# Side-chain changes in a minibinder against a bacterial helix-hairpin-helix protein

The surface this binder covers is made of short helices, the loops between them and the C-terminal end of the target chain. It is largely polar, with acidic and basic side chains close together. The target is a bacterial helix-hairpin-helix DNA-binding motif class 1 domain-containing protein, possibly one domain of it.

Target sequence: MSKPVSEIEGIGPAMAEKLAKANIKTVEGLLDKCGSAKGRKEVAELSGIDAKKLLDFANMADLFRINGVGKQFAELLKAAGVDTVKELGTRKPENLHAKLVEVNEQKKLAKSVPALSRVQAFVEEAKTMDAMVTH

The binder has 74 residues and meets the target with two helices.

Starting sequence: VRNHPPTRRDRRLERRLNRRVNAISERTNGAKREFRYAAAEEGLPEEITDGVMGQFAAILDALDEISQLIRKLA

Backbone model:
């Protein structure tokens, strides 16, 4: 079952209502409709949400495609400078893991940081995934 | 690898140096995000956008590696 759009940071009740005007209620639906520039333009017209913001939401939705990535870890990745699945696949897992620990110590975004072995698995999975967000 | 616990001076040095590296990382992330927004607005060729984003990722990874080396002081 797809997750509600409220799982994405920055999507509260008001934002979710705007997305519903474009028939977007799930993270999967957001990615499907906002992954392309044309789709973001259409959704912006229907919802009143700026296309730049829709791109940010689509990139967060993209991260949820990775098995085991939820709200807290997606927010932690963004704070560590990883905004997309493609970016995640480019990072050296040891360096990224250390950055995630450092960022979480400062910002307390997640209850715990995934172990290095899990970060390694996330990076490898990201490398295998087709791009779904274009510009 | 350290033979003894880090000194107070070691910890202060690590913090000072890493603050500077982290500031560079933050500015790099900002530039990366600004570029991505402009690429989408202007409709830049995806190949160009991907190439530039790949270079930003390489820079961020290098900065993280520098930060890890500095953390060995503390």
């Amino acid at each position: 079952m797809s997750k509600p759009v409220s799982e994405i940071e920055g999507i509260g009740p008001a934002m979710a209502e705007k997305l519903a005007k474009a028939n977007i209620k799930t993270v999967e639906g957001l990615l499907d409709k906002c992954g392309s520039a044309k789709g973001r333009k259409e959704v912006a017209e229907l919802s009143g949400i700026d296309a730049k913001k829709l791109l940010d939401f689509a990139n967060m939705a993209d991260l949820f495609r990775i098995n085991g990535v939820g709200k807290q870890f997606a927010e932690l990745l963004k704070a560590a400078g990883v905004d997309t699945v493609k970016e995640l696949g480019t990072r050296k897992p040891e360096n990224l893991h250390a950055k995630l620990v450092e960022v979480n110590e400062q910002k307390k975004l997640a209850k715990s940081v995934p172990a290095l072995s899990r970060v390694q698995a996330f990076v490898e999975e990201a490398k295998t995934m087709d791009a779904m967000v274009t510009h | 690898v350290r033979n003894h616990p880090p000194t107070r001076r070691d910890r202060r040095l690590e913090r000072r140096l890493n603050r500077r590296v982290n500031a560079i990382s933050e500015r790099t992330n900002g530039a990366k995000r600004e570029f991505r927004y402009a690429a989408a607005e202007e409709g830049l060729p995806e190949e160009i956008t991907d190439g530039v984003m790949g270079q930003f990722a390489a820079i961020l990874d290098a900065l993280d590696e520098i930060s890890q080396l500095i953390r060995k002081l503390a």

All structures and outcomes here are computed predictions, with no affinity measurement behind them. Each candidate makes one change to the reference, the best design so far, which at first is the starting sequence. Target residues are identified as such, and all others belong to the binder.

## Candidate 1: R71->P

R71, on helix 2, only grazes target A98 and E102. Proline is computed to be neutral, and the reference stays.

P71 makes no lasting contact. Elsewhere, R36 gains a salt bridge to target D56, and N22 loses its hydrogen bond to target K99. Proline disrupts helices, but probably has little to disturb so near the chain's end.

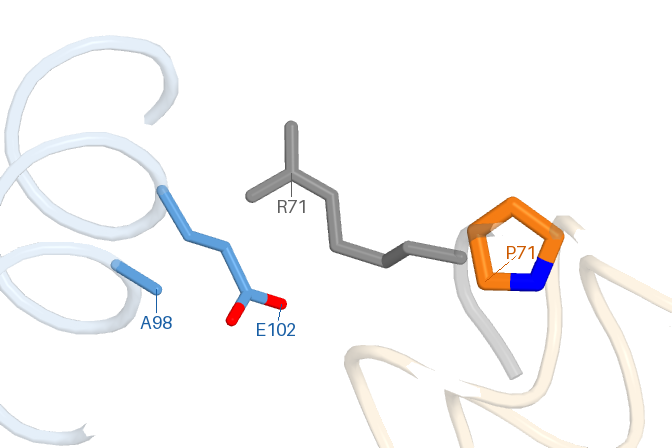
R71->P beside target A98 and E102, with the old side chain gray, the new one orange and target residues blue. Only one of the repeated predictions is pictured each time, with dashes for its possible hydrogen bonds; the text counts only contacts that most of the models share.

## Candidate 2: E65->I

E65, on helix 2, forms a salt bridge with target K92. Isoleucine is disfavored by the calculation.

I65 merely brushes target N95, and R36 stops packing against target H135. The cost could come from the lost charge or from placing a branched, nonpolar group beside polar residues; this candidate cannot separate the two.

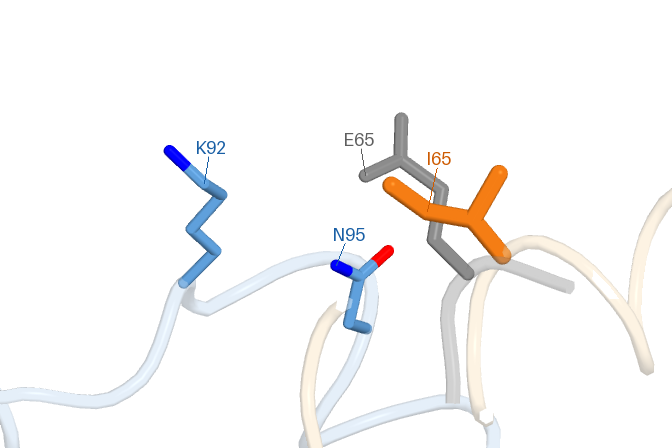
E65->I with target K92 and N95.

## Candidate 3: D61->W

On helix 2, D61 makes a salt bridge with target R91 and lies against target K92, hydrogen bonding to its backbone. Tryptophan is computed to be unfavorable.

W61 spreads over target T90, R91 and K92, but both polar interactions disappear. Broader packing apparently cannot replace a well-placed carboxylate.

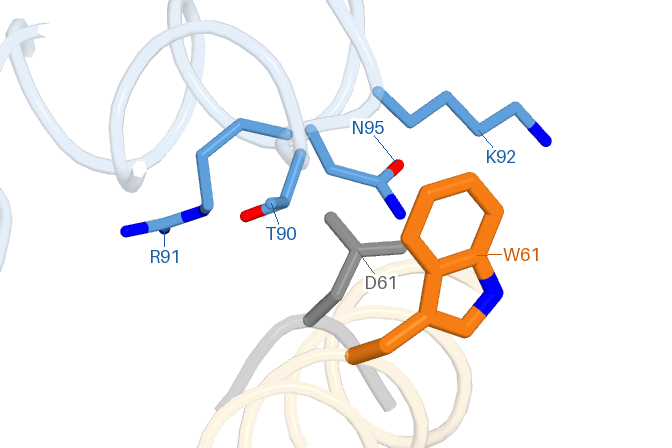
D61->W with target T90, R91, K92 and N95.

## Candidate 4: T49->K

T49, on helix 2, rests against target H135. The calculation disfavors lysine here.

K49 hardly meets that histidine, and E46 loses its packing on target T134 and its bond to the backbone of target H135. R36 trades packing on target D83 for a salt bridge to target D56, while E65 gains contact with target N95. The long, positive side chain may unsettle the fit around the target's tail.

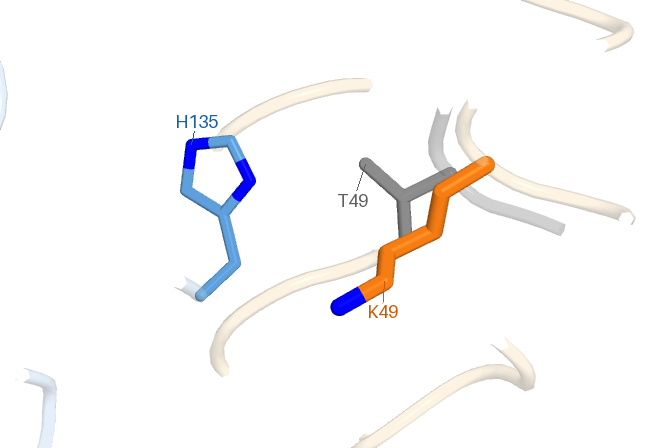
T49->K with target H135.

## Candidate 5: R36->I

From helix 1, R36 forms salt bridges with target D83 and E87 and packs against target D83 and H135. Isoleucine is neither favored nor disfavored, and is not kept.

I36 retains only the histidine contact. K32 also loses packing on target E87, and D61 its bond to the backbone of target K92. The contacts do not explain why these losses cost so little, though K32 still pairs with both acids.

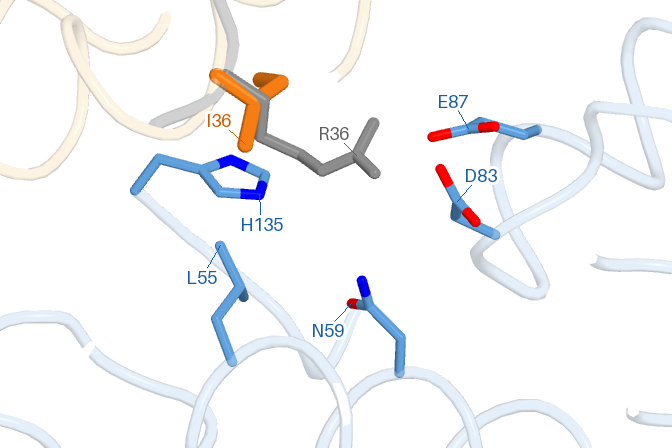
R36->I with target L55, N59, D83, E87 and H135.

## Candidate 6: N29->T

N29, on helix 1, makes glancing contact with target G81. The calculation is indifferent to threonine, so the reference stands.

T29 meets the same glycine just as lightly. One small polar residue can apparently stand in for another here.

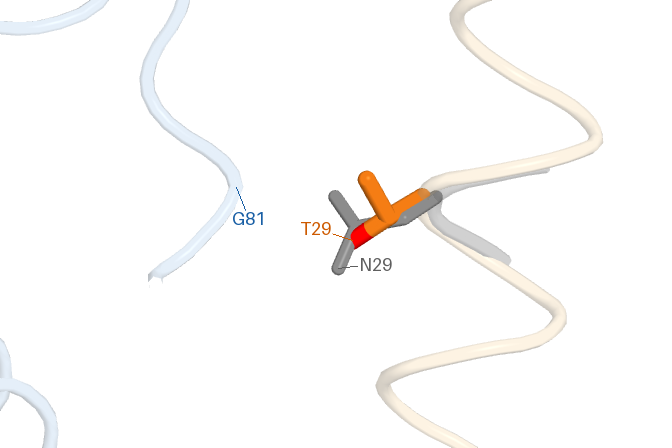
N29->T with target G81.

## Candidate 7: L60->I

L60, on helix 2, skims target G81 and R91. The change to isoleucine is computed to be neutral and is set aside.

I60 keeps a faint contact with target R91. The isomers share size and hydrophobicity, and their different branching probably matters little with so little contact.

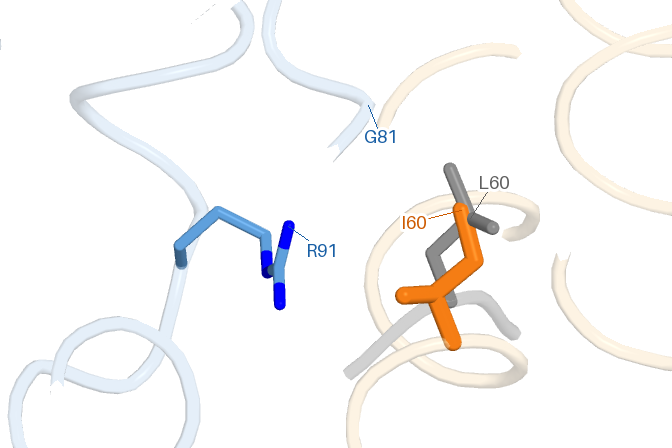
L60->I with target G81 and R91.

## Candidate 8: Q68->Y

Q68, late in helix 2, lies against target A98. Tyrosine is computed to be unfavorable.

Y68 gives up that packing and only grazes target N95, while K32 loses packing on target E87. The rigid ring may be unable to follow the target helix as flexible glutamine does.

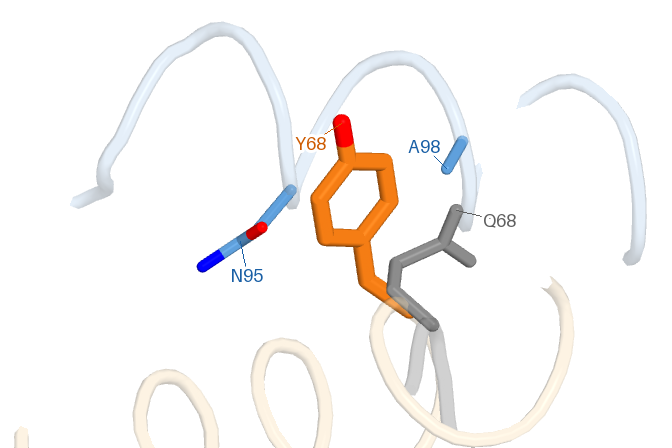
Q68->Y with target N95 and A98.

## Candidate 9: M53->L

M53, on helix 2, has only marginal contact with target E87. Leucine is favored by the calculation, and this candidate becomes the reference.

L53 itself just brushes target H135. Elsewhere, R33 now packs against target K78, and hydrogen bonds form from R36 to target H135 and from D61 to target N95. N22 loses its bond to target K99, and R36 its packing on target D83. Leucine suits helices and is less flexible than methionine, so it may act indirectly by settling the interface.

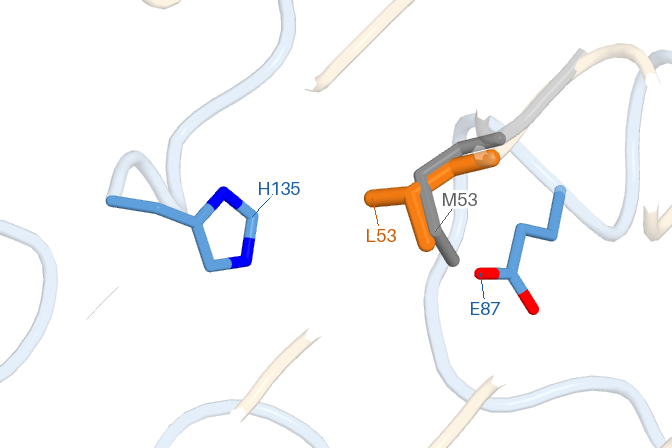
M53->L with target E87 and H135.

## Candidate 10: A40->S

A40, on helix 1, sits against target H135. Compared with the new reference, serine is computed to be neutral and is not adopted.

S40 keeps that contact and hydrogen bonds to target R40. Y37 gains packing on target L55, and E65 a bond to target N95. The cost of stripping water from a hydroxyl, or serine's weaker helix preference, may cancel these gains.

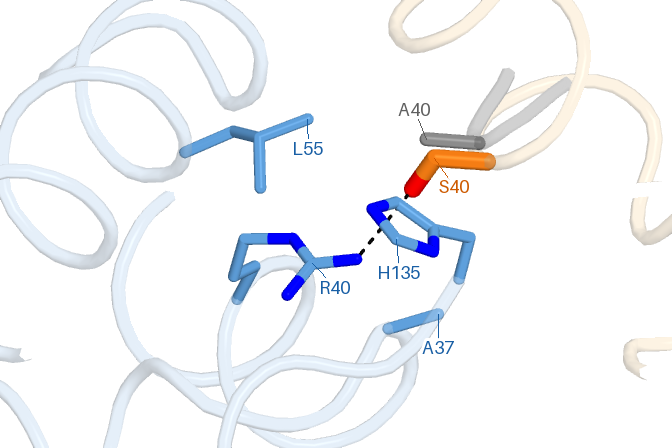
A40->S with target A37, R40, L55 and H135.

## Candidate 11: S67->T

S67, on helix 2, only just reaches target E102. The calculation shows no preference for threonine, and serine stays.

T67 makes the same light contact, so its extra methyl group probably finds nothing to pack against.

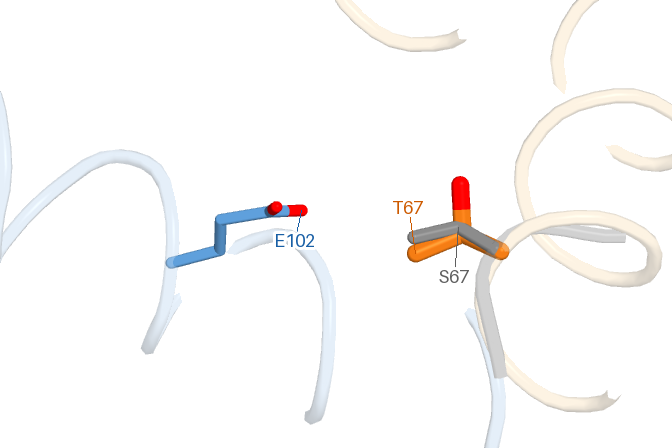
S67->T with target E102.

## Candidate 12: R33->K

R33, on helix 1, packs against target K78, hydrogen bonds to its backbone and forms a salt bridge with target D83. Lysine is computed to be neutral, leaving the reference in place.

K33 keeps the positive charge but holds no steady contact. The arginine's interactions seem to bring little net benefit.

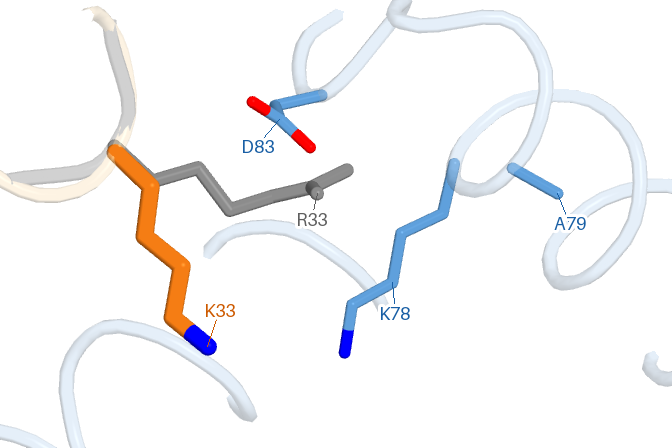
R33->K with target K78, A79 and D83.

## Candidate 13: K32->Y

K32, on helix 1, forms salt bridges with target D83 and E87, packs against the latter and hydrogen bonds to the backbone of target G81. Tyrosine is strongly disfavored by the calculation.

Y32 retains only the packing. R33 stops packing against target K78, and R36 loses packing on target L55 and its bond to target H135. Lysine's ammonium group probably anchors this cluster of oxygen atoms in a way that a neutral ring cannot.

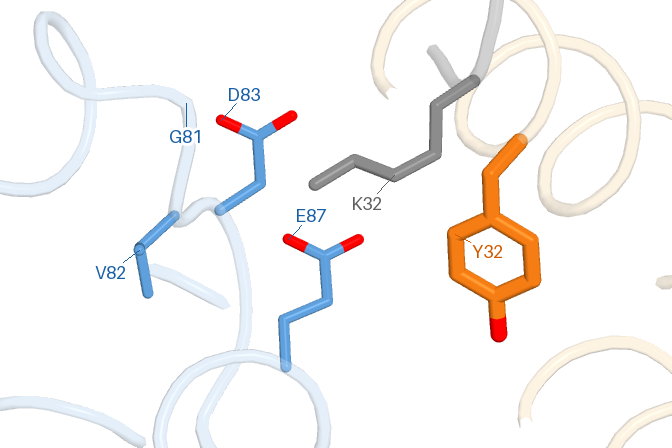
K32->Y with target G81, V82, D83 and E87.

## Candidate 14: E46->I

E46, early in helix 2, lies against target T134 and H135 and hydrogen bonds to the histidine's backbone and side chain. Isoleucine is computed to be unfavorable.

I46 has no persistent contact, and R36 loses its bond to target H135. New packing of R33 on target D83 and Y37 on target L55 does not compensate. The target's tail appears to need glutamate's reach and hydrogen bonding.

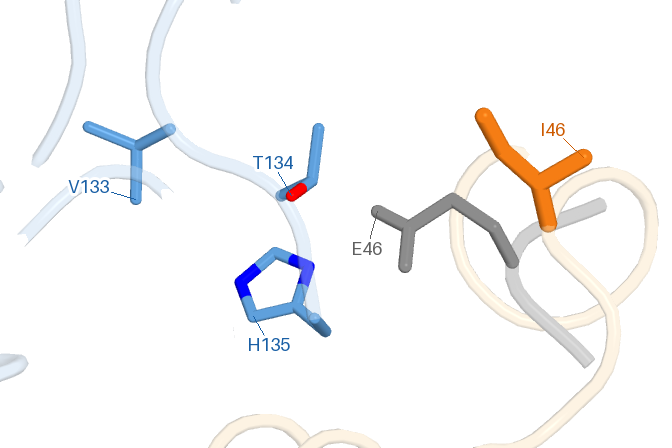
E46->I with target V133, T134 and H135.

## Candidate 15: E41->D

E41, on helix 1, has no regular partner on the target. Aspartate is neither favored nor disfavored, and is not carried forward.

D41 has no partner either. Shortening an unengaged side chain while keeping its charge presumably leaves the interface alone.

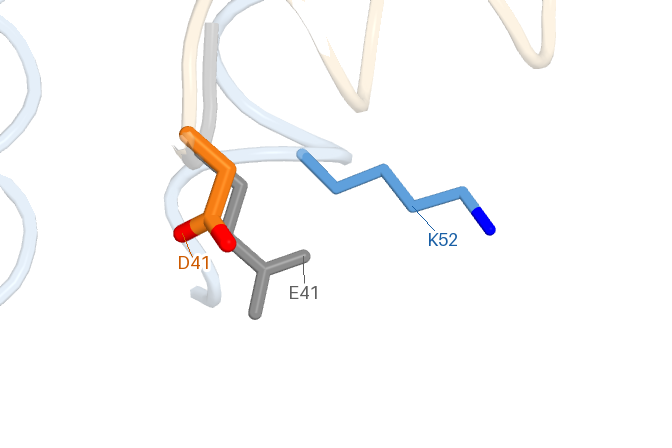
E41->D with target K52.

## Candidate 16: R33->W

The reference still has R33 on helix 1, engaging target K78 and D83. The calculation disfavors tryptophan.

W33 packs against target D56, N59, K78 and D83 without the arginine's polar bonds. R36 gains packing on target D83 and Y37 on target L55, while E65 replaces D61 in bonding to target N95. Since lysine loses the arginine's bonds without penalty, the likelier problem is a bulky ring covering charged groups.

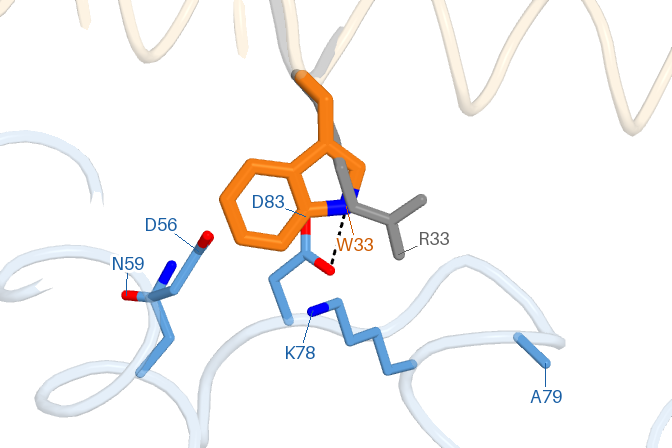
R33->W with target D56, N59, K78, A79 and D83.

## Candidate 17: N29->L

In this reference, N29 on helix 1 lightly contacts target K78, A79, G81 and D83. Leucine is computed to be unfavorable.

L29 presses against target G81, but K32 loses packing on target E87, and R33 loses packing on target K78 and its salt bridge to target D83. Given the earlier tolerance of threonine, the larger, nonpolar leucine may crowd its charged neighbors.

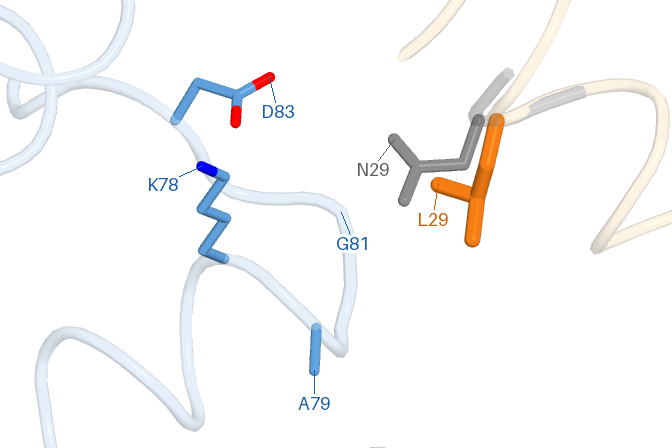
N29->L with target K78, A79, G81 and D83.

## Candidate 18: R33->T

Here a short, uncharged residue replaces R33, the helix 1 partner of target K78 and D83. The change is computed to be neutral, and arginine stays.

T33 makes no stable contact, and K32 loses packing on target E87. Together with lysine and tryptophan, this suggests that position 33 can do without charge but is sensitive to aromatic bulk.

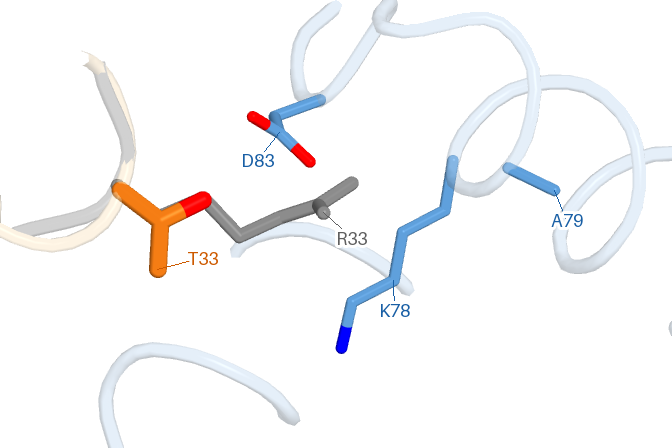
R33->T with target K78, A79 and D83.

## Candidate 19: E65->G

E65, on helix 2, still forms its salt bridge with target K92. Glycine is computed to be favorable, and this candidate becomes the reference.

G65 scarcely touches target N95, but D61 now packs against that residue, while R33 loses packing on target K78. Glycine and isoleucine both remove the salt bridge, so its loss cannot explain their opposite outcomes. Removing the side chain may allow a closer fit that isoleucine obstructs, although the two changes are made on different references.

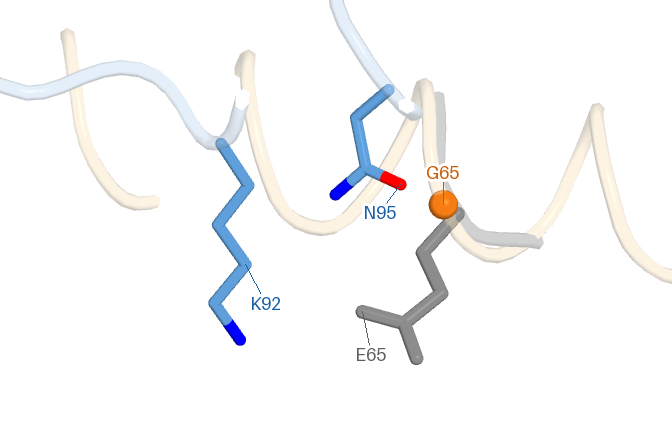
E65->G with target K92 and N95.

## The resulting design: M53->L + E65->G

The best design overall carries M53->L + E65->G. It is strongly favored by the calculation over the start, and its interface is predicted with confidence.

Final sequence: VRNHPPTRRDRRLERRLNRRVNAISERTNGAKREFRYAAAEEGLPEEITDGVLGQFAAILDALDGISQLIRKLA

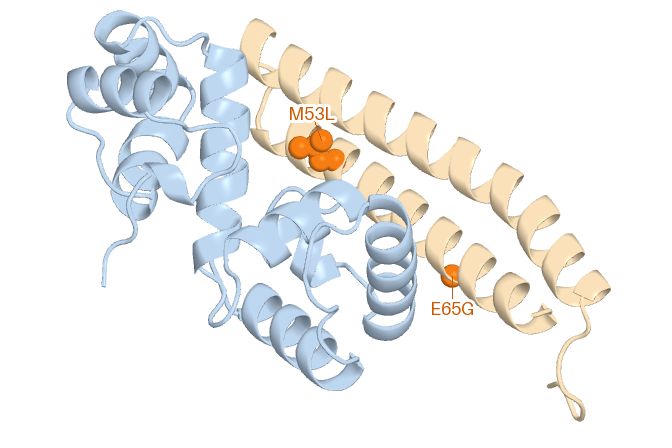
The whole final complex, with the target pale blue, the binder pale orange and the changes M53->L + E65->G as orange spheres.

## What this target wants from a binder

The predictions favor charged side chains that also hydrogen bond to the target's backbone. These are K32 at target G81, D83 and E87; E46 at target T134 and H135; and D61 at target R91, K92 and N95. In support, they favor compact T49 against target H135 and flexible Q68 against target A98. N22, Y37, D50 and D64 also make modelled contacts, but no candidate tests them.

Where direct contact is slight, the calculation prefers leucine at position 53, glycine at 65 and a small polar residue at 29. The arginines at 33 and 36 can each be replaced despite their salt bridges, so a visible contact need not add predicted affinity.

The predictions argue against aromatic rings at 32, 33, 61 and 68, leucine at 29, isoleucine at 46 and 65, and lysine at 49. On this polar surface, they favor keeping the charged anchors and leaving room around them.